Mutational analysis of an antibody Fv designed against a DUF7336 protein

The surface considered here, on a DUF7336 domain-containing protein from Eubacteriales, comprised a helical face, part of an adjacent strand and the surrounding loops. All structures and binding outcomes described below were predicted by computation rather than measured.

Target sequence: MKKLYLVYGNTWFGGYGEEIHIFGVFSSRKMAEKVKKQAEDEYFEQDQQSRFTELNDRSEVEFYIVEIPEDTRIDEKLGGYIE

Starting Fv: VH: QVQLVQSGAEVKKPGSSVKVSCKASGGTSSIGSISWVRQAPGQGLEWMGWIDPILEETNYAQKFQGRVIITADESSNTAYMELNSLKSEDTAVYYCAKDTLVPNPRRRGGLAYAMAIWGQGTMVTVSS VL: DIVLTQTPLSLPVSLGDQASISCRSSQSLLDSNGISELHWYLQKPGQSPKLLIYKASFRFSGVPDRFSGSGSGTDFTLKISRVEAEDLGVYFCSQGIINQPYTFGAGTKLELK

Co-folded model of the target and the binder:
């Protein structure tokens, strides 16, 4: 059973709501972690250069990896806010 | 702020090769995906190819396939473009540009990679 | 390759004029999200290109409100509501469709009359 790693994140930081982006699907967790970190760093760096910056600190950007099995029905929630 | 700093200008003879470096500094990210774009004097922009060092992938424009080699060294945050079998028509300014995530400042549209960061350019002159 | 055709190639203006530059693509630039992967760059004399507009209509950081982009699919327009001296230079449209070679329009030189 081959395991895949989906890298995703919510880029909606200014209140209630969400904008979920998929940054890739990988067969290696190590590669998925590299891509996740690069996406987080690049998003923050570009936000700080945006006309309407939304972030004060790099730690506010947190993207995720979810492990998914190949050729398997799944029910994974990719986002949502609690309140 | 990420900056791309390129190696200096070069004068080359036809038939030789040139290797231009592009070093990323000033940010928290690795060099990431880098494109190479050239501009002959008084002419427009011409994409040559790119590298994604994380995915270990390269892609070259058809015109340059077989003559261009793009590499990266993640430990030094440096990308390289080597162009072989130089001709006088290869005289141009060569730019590296970083494809980086560009945040959507509004709540519409998706994220995309765009060439938001460019090196200062490297003039390569090929003359007999 | 995707061909981008810019018109006009030269656009003489007086300061304060409105300017409009067209970019037409040989095929649709819509991505899977329905967003056009069409970008605009300005290259001032002796400088590297700088990103102005990405994804057809979004202004990049530090770009004044007088710049606006519009269009979708194959037809795109960059407008400058009141041209200033710092706006002079060559404007390029570019496409970044995934798994396609990047291409540029031939450029539009914005210059004083």
């Amino acid at each position: 059973m081959k395991k895949l790693y989906l890298v995703y994140g919510n880029t909606w930081f200014g209140g209630y709501g969400e904008e979920i982006h998929i940054f890739g699907v990988f067969s290696s967790r190590k590669m998925a972690e590299k891509v996740k970190k690069q996406a987080e760093d690049e998003y923050f760096e570009q936000d700080q250069q945006s006309r309407f910056t939304e972030l004060n600190d790099r730690s506010e950007v947190e993207f995720y990896i979810v492990e998914i099995p190949e050729d398997t029905r799944i029910d994974e929630k990719l986002g949502g806010y609690i309140e | 702020q990420v900056q791309l700093v390129q190696s200096g200008a070069e004068v080359k003879k036809p038939g030789s090769s040139v290797k231009v470096s592009c070093k990323a500094s000033g940010g928290t990210s690795s060099i990431g995906s880098i494109s190479w774009v050239r501009q002959a004097p008084g002419q427009g922009l011409e994409w040559m190819g790119w590298i994604d060092p994380i995915l270990e992938e390269t892609n070259y424009a058809q015109k340059f396939q077989g003559r261009v080699i793009i590499t990266a060294d993640e430990s030094s945050n440096t990308a390289y473009m080597e162009l072989n079998s130089l001709k006088s028509e290869d005289t141009a300014v060569y730019y590296c540009a970083k494809d980086t995530l560009v945040p959507n400042p509004r709540r519409r549209g998706g994220l995309a990679y765009a060439m938001a960061i460019w090196g200062q350019g490297t003039m390569v002159t090929v003359s007999s | 390759d995707i061909v981008l055709t810019q018109t006009p190639l030269s656009l003489p203006v007086s300061l304060g004029d409105q300017a409009s530059i067209s970019c037409r693509s040989s095929q649709s630039l819509l991505d899977s999200n329905g967003i056009s992967e069409l970008h605009w760059y300005l290259q001032k004399p002796g400088q590297s290109p700088k990103l102005l507009i990405y994804k057809a209509s979004f202004r990049f950081s530090g770009v004044p409100d007088r710049f606006s982009g519009s269009g979708s699919g194959t037809d795109f327009t960059l407008k400058i509501s009141r041209v200033e001296a710092e706006d002079l230079g060559v404007y390029f449209c570019s496409q970044g469709i995934i798994n396609q070679p990047y291409t540029f329009g031939a450029g539009t030189k914005l210059e004083l009359k």

Residues were numbered sequentially along each chain, and those of the antibody are marked VH or VL. Each mutant was compared with the parent sequence, meaning the best design up to that point.

(1) VH R107F replaced an arginine in CDR-H3 whose contacts were unknown, because the starting Fv could not be placed reliably on the target. The mutation was predicted to impair binding. The mutant's placement was also uncertain, leaving no structural explanation.

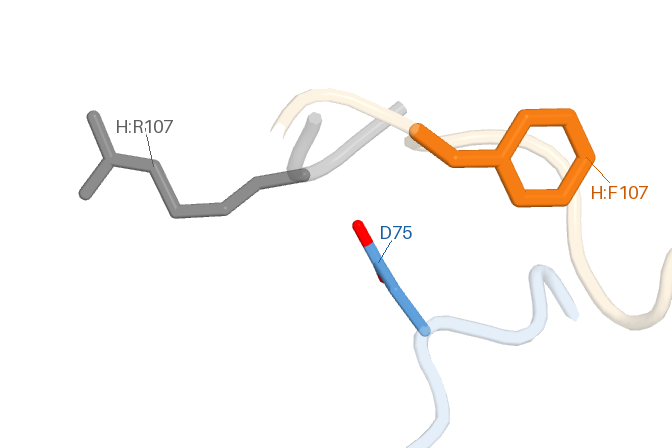
VH R107F is shown with target D75, with the old side chain in gray, the new one in orange and the target residue in blue. In every panel, a dashed line is a polar contact in that particular model; the description keeps to bonds found in a majority of the models.

(2) VH S29Y + G109N enlarged two small residues, in CDR-H1 and CDR-H3, that likewise had no assignable partners. The result was a predicted loss. No dependable complex emerged, and the starting Fv remained the parent sequence.

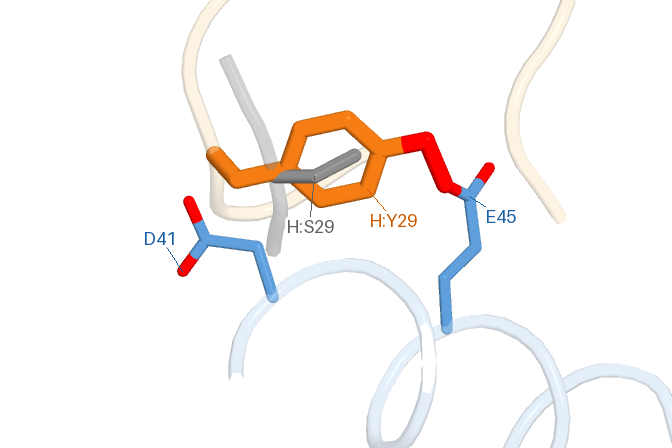
VH S29Y is shown with target D41 and E45.

(3) VH I31L + L111I exchanged two aliphatic residues, both without defined contacts, for their isomers. The pair was predicted to improve binding and was carried forward. The Fv now adopted a credible position, with VH I111 against target T11, H21, F23 and Y43, and VH L31 grazing target Q38. The altered branching may have fitted this largely aromatic patch better, although neither mutation was tested alone.

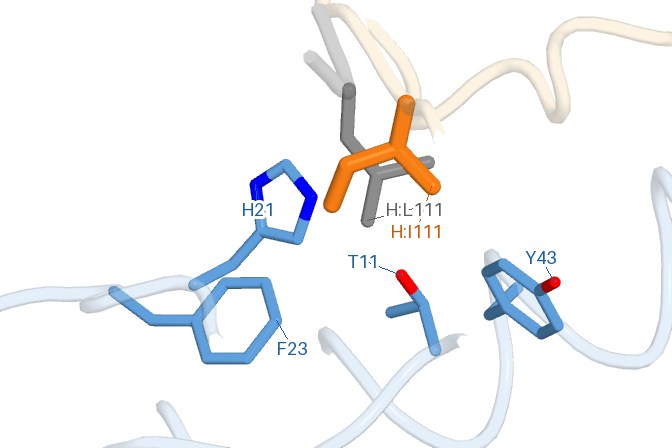
VH L111I is shown with target T11, H21, F23 and Y43.

(4) VH L31N + K98E changed the leucine beside target Q38 and a CDR-H3 lysine that formed a salt bridge with target E42. A large predicted loss followed, and the complex was no longer well defined. Repulsion between the two glutamates was a plausible cause, but the polar replacement for leucine may also have contributed.

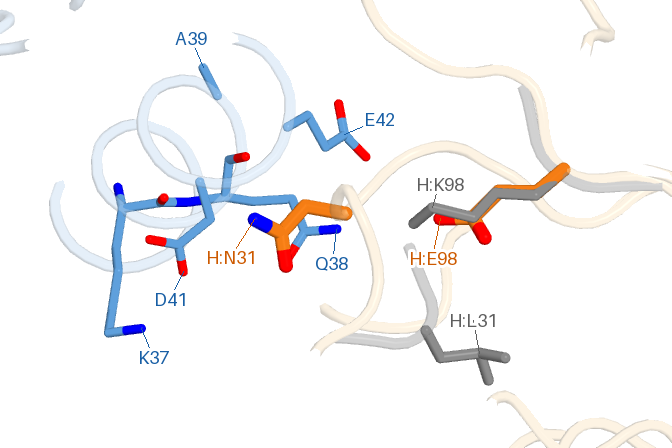
VH L31N + K98E is shown with target K37, Q38, D41 and E42.

(5) VH G109S + VL F60Y altered a glycine in light contact with target E19 and H21, and a CDR-L2 phenylalanine that brushed target Q46. Together they were predicted to impair binding severely, and the Fv could not be located with confidence. The CDR-H3 loop may have needed the small size or backbone freedom of glycine, though that mutation was not isolated.

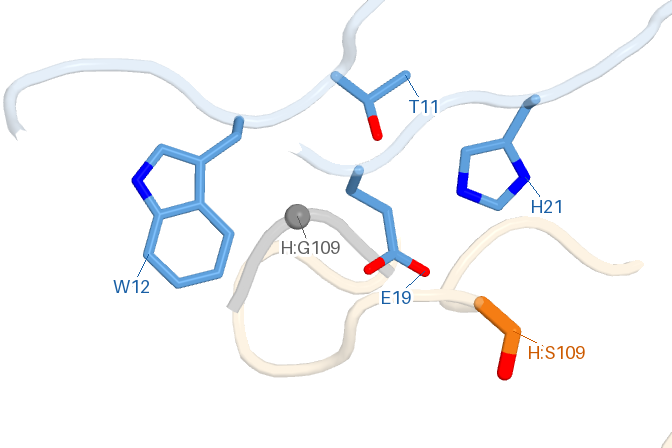
VH G109S is shown with target T11, W12, E19 and H21.

(6) VH P105K replaced a CDR-H3 proline that made no consistent contact with the target. It gave a predicted loss and an uncertain complex. Contacts did not explain this; the rigid proline perhaps helped to shape the loop.

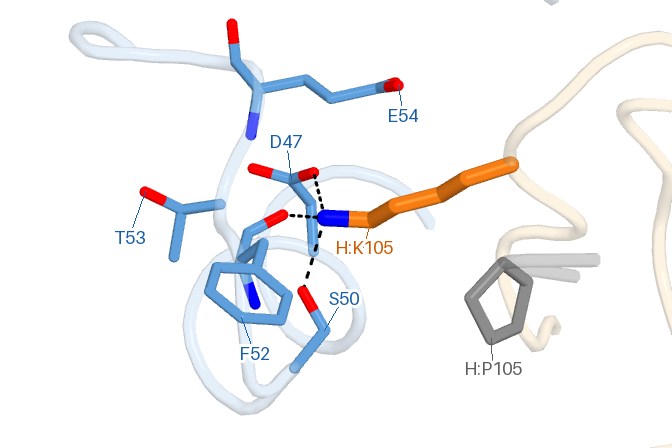
VH P105K is shown with target D47, S50, F52 and E54.

(7) VH I54W + VL F60H changed a CDR-H2 isoleucine resting against target K34 and Q38, along with the phenylalanine near target Q46. The predicted loss was large, and no new contacts could be assigned. Tryptophan may have been too bulky to lie against the helix, although an effect of the histidine could not be excluded.

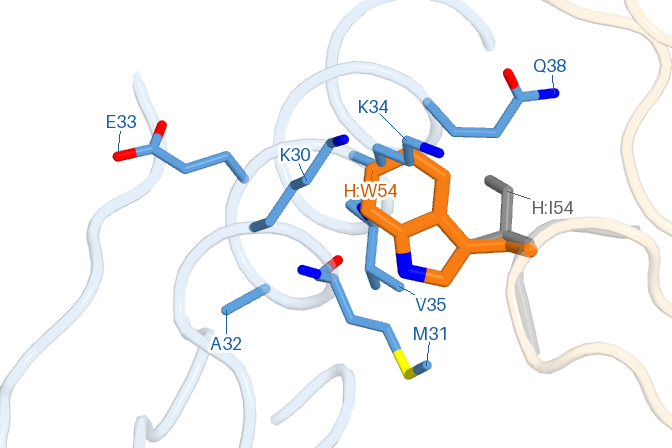
VH I54W is shown with target M31, K34, V35 and Q38.

(8) VH P103V replaced a CDR-H3 proline lying against target Y43 and Q46. It produced a large predicted gain and entered the parent sequence. Valine kept the same partners, while VH R106 gained contact with target F52 and VH R108 formed hydrogen bonds to the backbone of target Y16 and E18. Releasing this proline's constraint probably let the rest of the loop settle while preserving a small nonpolar contact.

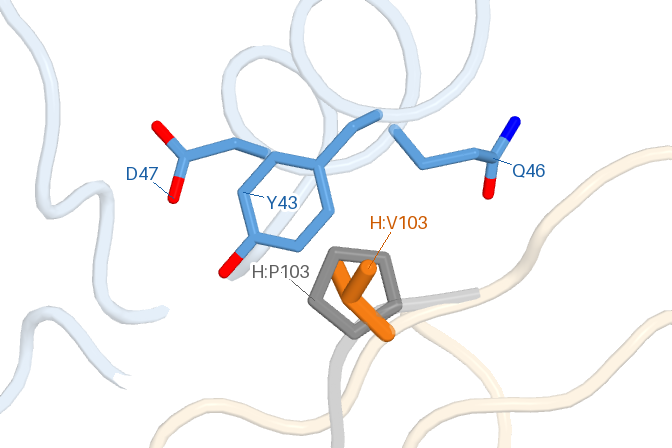
VH P103V is shown with target Y43, Q46 and D47.

(9) VH P105K was made in the updated parent sequence, where the proline lightly contacted target W12, S50, F52 and E54. Predicted binding was essentially unchanged, and the proline was retained. Lysine lay against target D47 and E54 and formed a salt bridge with the former, but VH R106 lost its contact with target F52. These effects may have cancelled, and the contrast with mutant 6 suggested a dependence on the surrounding loop.

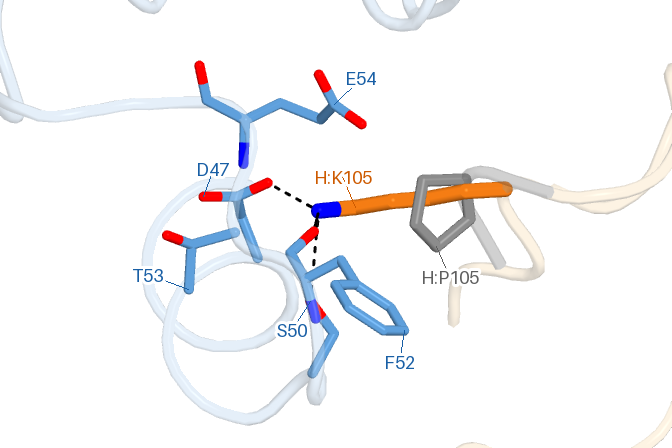
VH P105K is shown with target D47, F52, T53 and E54.

(10) VL I35N + F60Y changed a CDR-L1 isoleucine with no persistent target contact and the phenylalanine at the edge of target Q46. This combination was predicted to improve binding, and both mutations were kept. VL N35 still lacked a regular partner and VL Y60 only skimmed target Q46, while a hydrogen bond appeared between VH Q1 and target Q49. Local contacts did not explain the gain, but acceptance of tyrosine here made VH G109S the likelier liability in mutant 5.

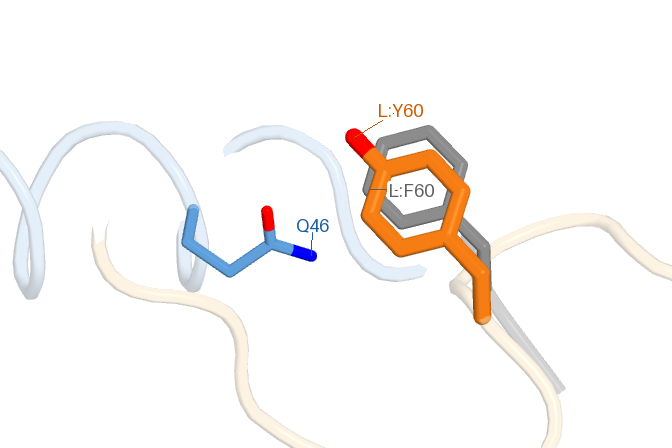
VL F60Y is shown with target Q46.

(11) VH S30T + I111S altered a serine that hydrogen-bonded to target Q38 through both backbone and side chain, and the isoleucine seated on target T11, H21 and Y43. Binding was predicted to be greatly impaired, with no trustworthy placement. Serine was probably too small and polar to cover the aromatic patch, though threonine could also have disturbed CDR-H1.

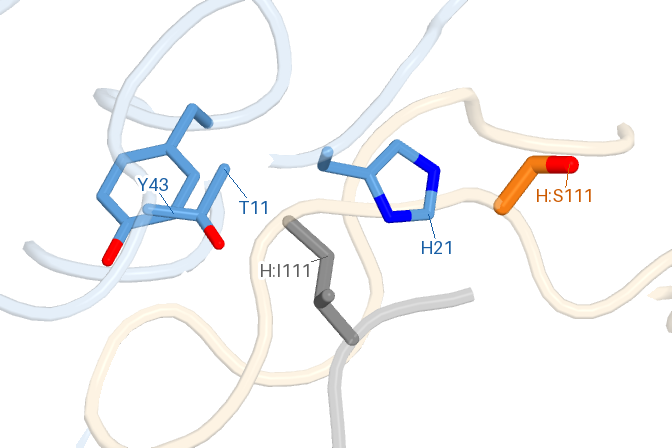
VH I111S is shown with target T11, H21 and Y43.

(12) VH P105R + R108P replaced the proline bordering target W12 and S50, and the arginine that lay against target W12 and bonded to the backbone of target Y16 and E18. The exchange brought a large predicted loss and a poorly defined complex. Proline could not donate those hydrogen bonds, a likely cause, but moving a proline may also have reshaped the loop.

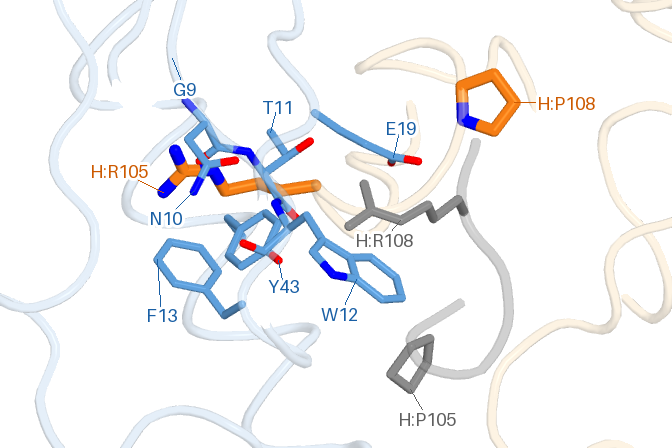
VH P105R + R108P is shown with target T11, W12, E19 and Y43.

(13) VH L31A shortened the leucine that made only marginal contact with target Q38. This single mutation was predicted to impair binding strongly, and the Fv lost its defined position. So slight a contact did not account for the effect; leucine may instead have supported the antibody's own loops.

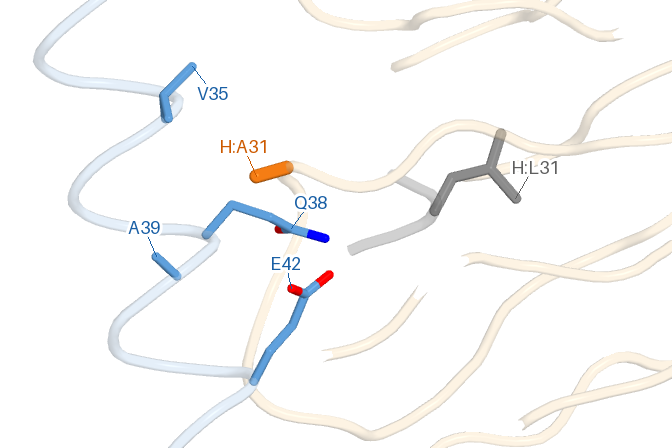
VH L31A is shown with target V35, Q38, A39 and E42.

(14) VH S30F + L101F changed the serine bonded to target Q38 and a CDR-H3 leucine nestled among target F23, E42 and Y43, with its backbone hydrogen-bonded to that glutamate. The outcome was a large predicted loss, without a reliable interface. Either ring may have crowded the helix, and the serine hydroxyl was also removed.

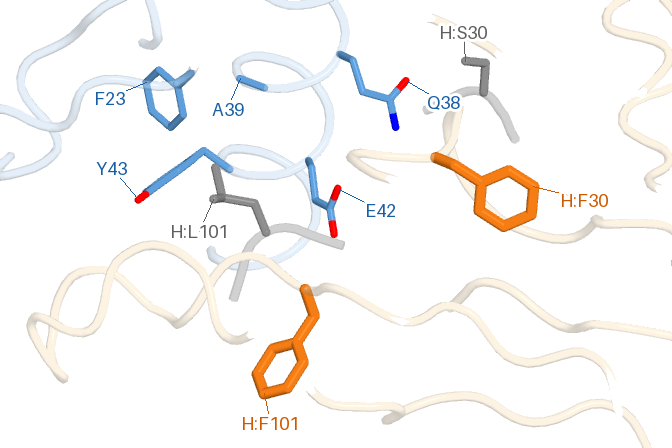
VH S30F + L101F is shown with target F23, Q38, E42 and Y43.

(15) VH T100L replaced a CDR-H3 threonine that just reached target E42. It was predicted to impair binding markedly, and the placement became uncertain. The contacts offered little explanation, although a larger nonpolar side chain may have fitted poorly beside the acidic residue or distorted the loop.

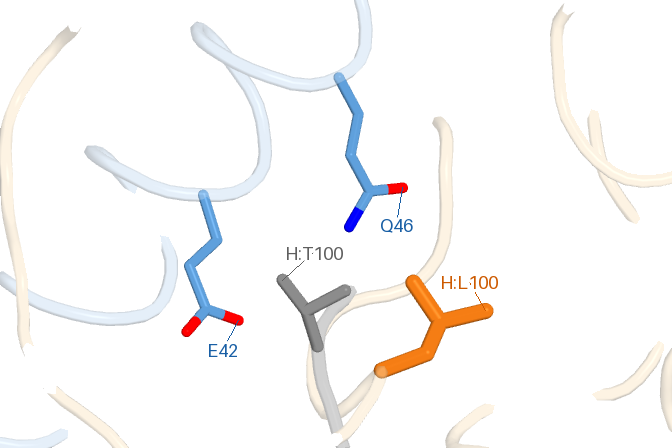
VH T100L is shown with target E42 and Q46.

(16) VH L31I + R108V restored the original isoleucine near target Q38 and replaced the arginine engaging target W12, Y16 and E18. A large predicted loss resulted, with no convincing complex. Valine lacked the reach and hydrogen-bond donors of arginine, but the sensitivity seen in mutant 13 meant that the reversion might have shared responsibility.

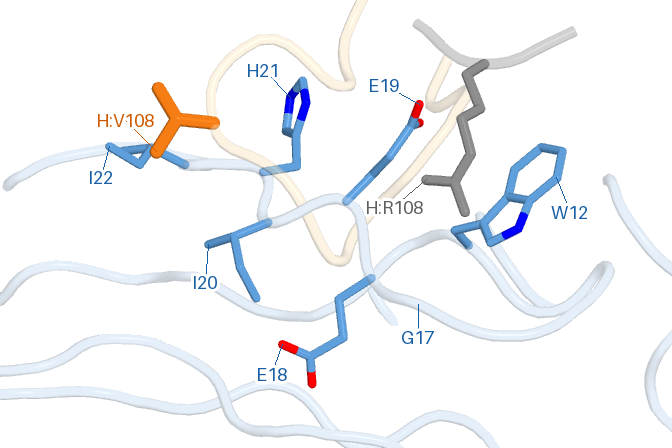
VH R108V is shown with target W12, G17, E18 and E19.

The best design overall was mutant 10, carrying VH I31L + P103V + L111I and VL I35N + F60Y. It showed a large predicted gain over the starting Fv, and its interface was modelled with moderate confidence.

Final Fv: VH: QVQLVQSGAEVKKPGSSVKVSCKASGGTSSLGSISWVRQAPGQGLEWMGWIDPILEETNYAQKFQGRVIITADESSNTAYMELNSLKSEDTAVYYCAKDTLVVNPRRRGGIAYAMAIWGQGTMVTVSS VL: DIVLTQTPLSLPVSLGDQASISCRSSQSLLDSNGNSELHWYLQKPGQSPKLLIYKASFRYSGVPDRFSGSGSGTDFTLKISRVEAEDLGVYFCSQGIINQPYTFGAGTKLELK

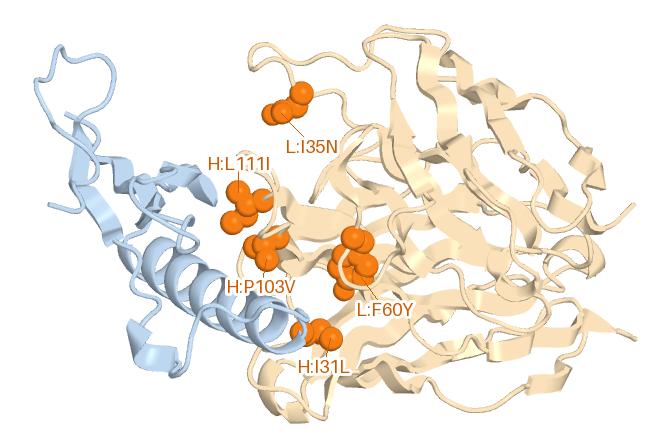
The whole final complex is shown with the target in pale blue, the Fv in pale orange and the side chains that differ from the start as orange spheres.

The predictions favored an interface carried by VH, with aliphatic CDR-H3 side chains on the target's aromatic patch. VH L101, V103 and I111 surrounded target Y43, while VH Y113 met target F23. Positive VH K98 paired with target E42, and the long hydrogen-bond donor VH R108 and the backbone of VH G109 engaged the target loop from W12 to E19. Along the helical face, small hydroxyl-bearing VH T28, S29 and S30 bonded to target E45 or Q38. Aliphatic VH I54 and L55 covered target F26, M31, K34 and Q38, and VH Q1 and V2 added hydrogen bonds to target Q49 and E45. Several of these preferences rested on modelled contacts alone.

Single mutations favored valine over proline at VH 103, leucine over alanine at VH 31 and threonine over leucine at VH 100, so sparse contact did not make a position free to change. With less certainty, the paired mutations argued against reversing the charge at VH 98, removing the arginine at VH 108, adding a side chain at VH 109, making VH 111 small and polar, or placing bulky rings at VH 30, 54 or 101.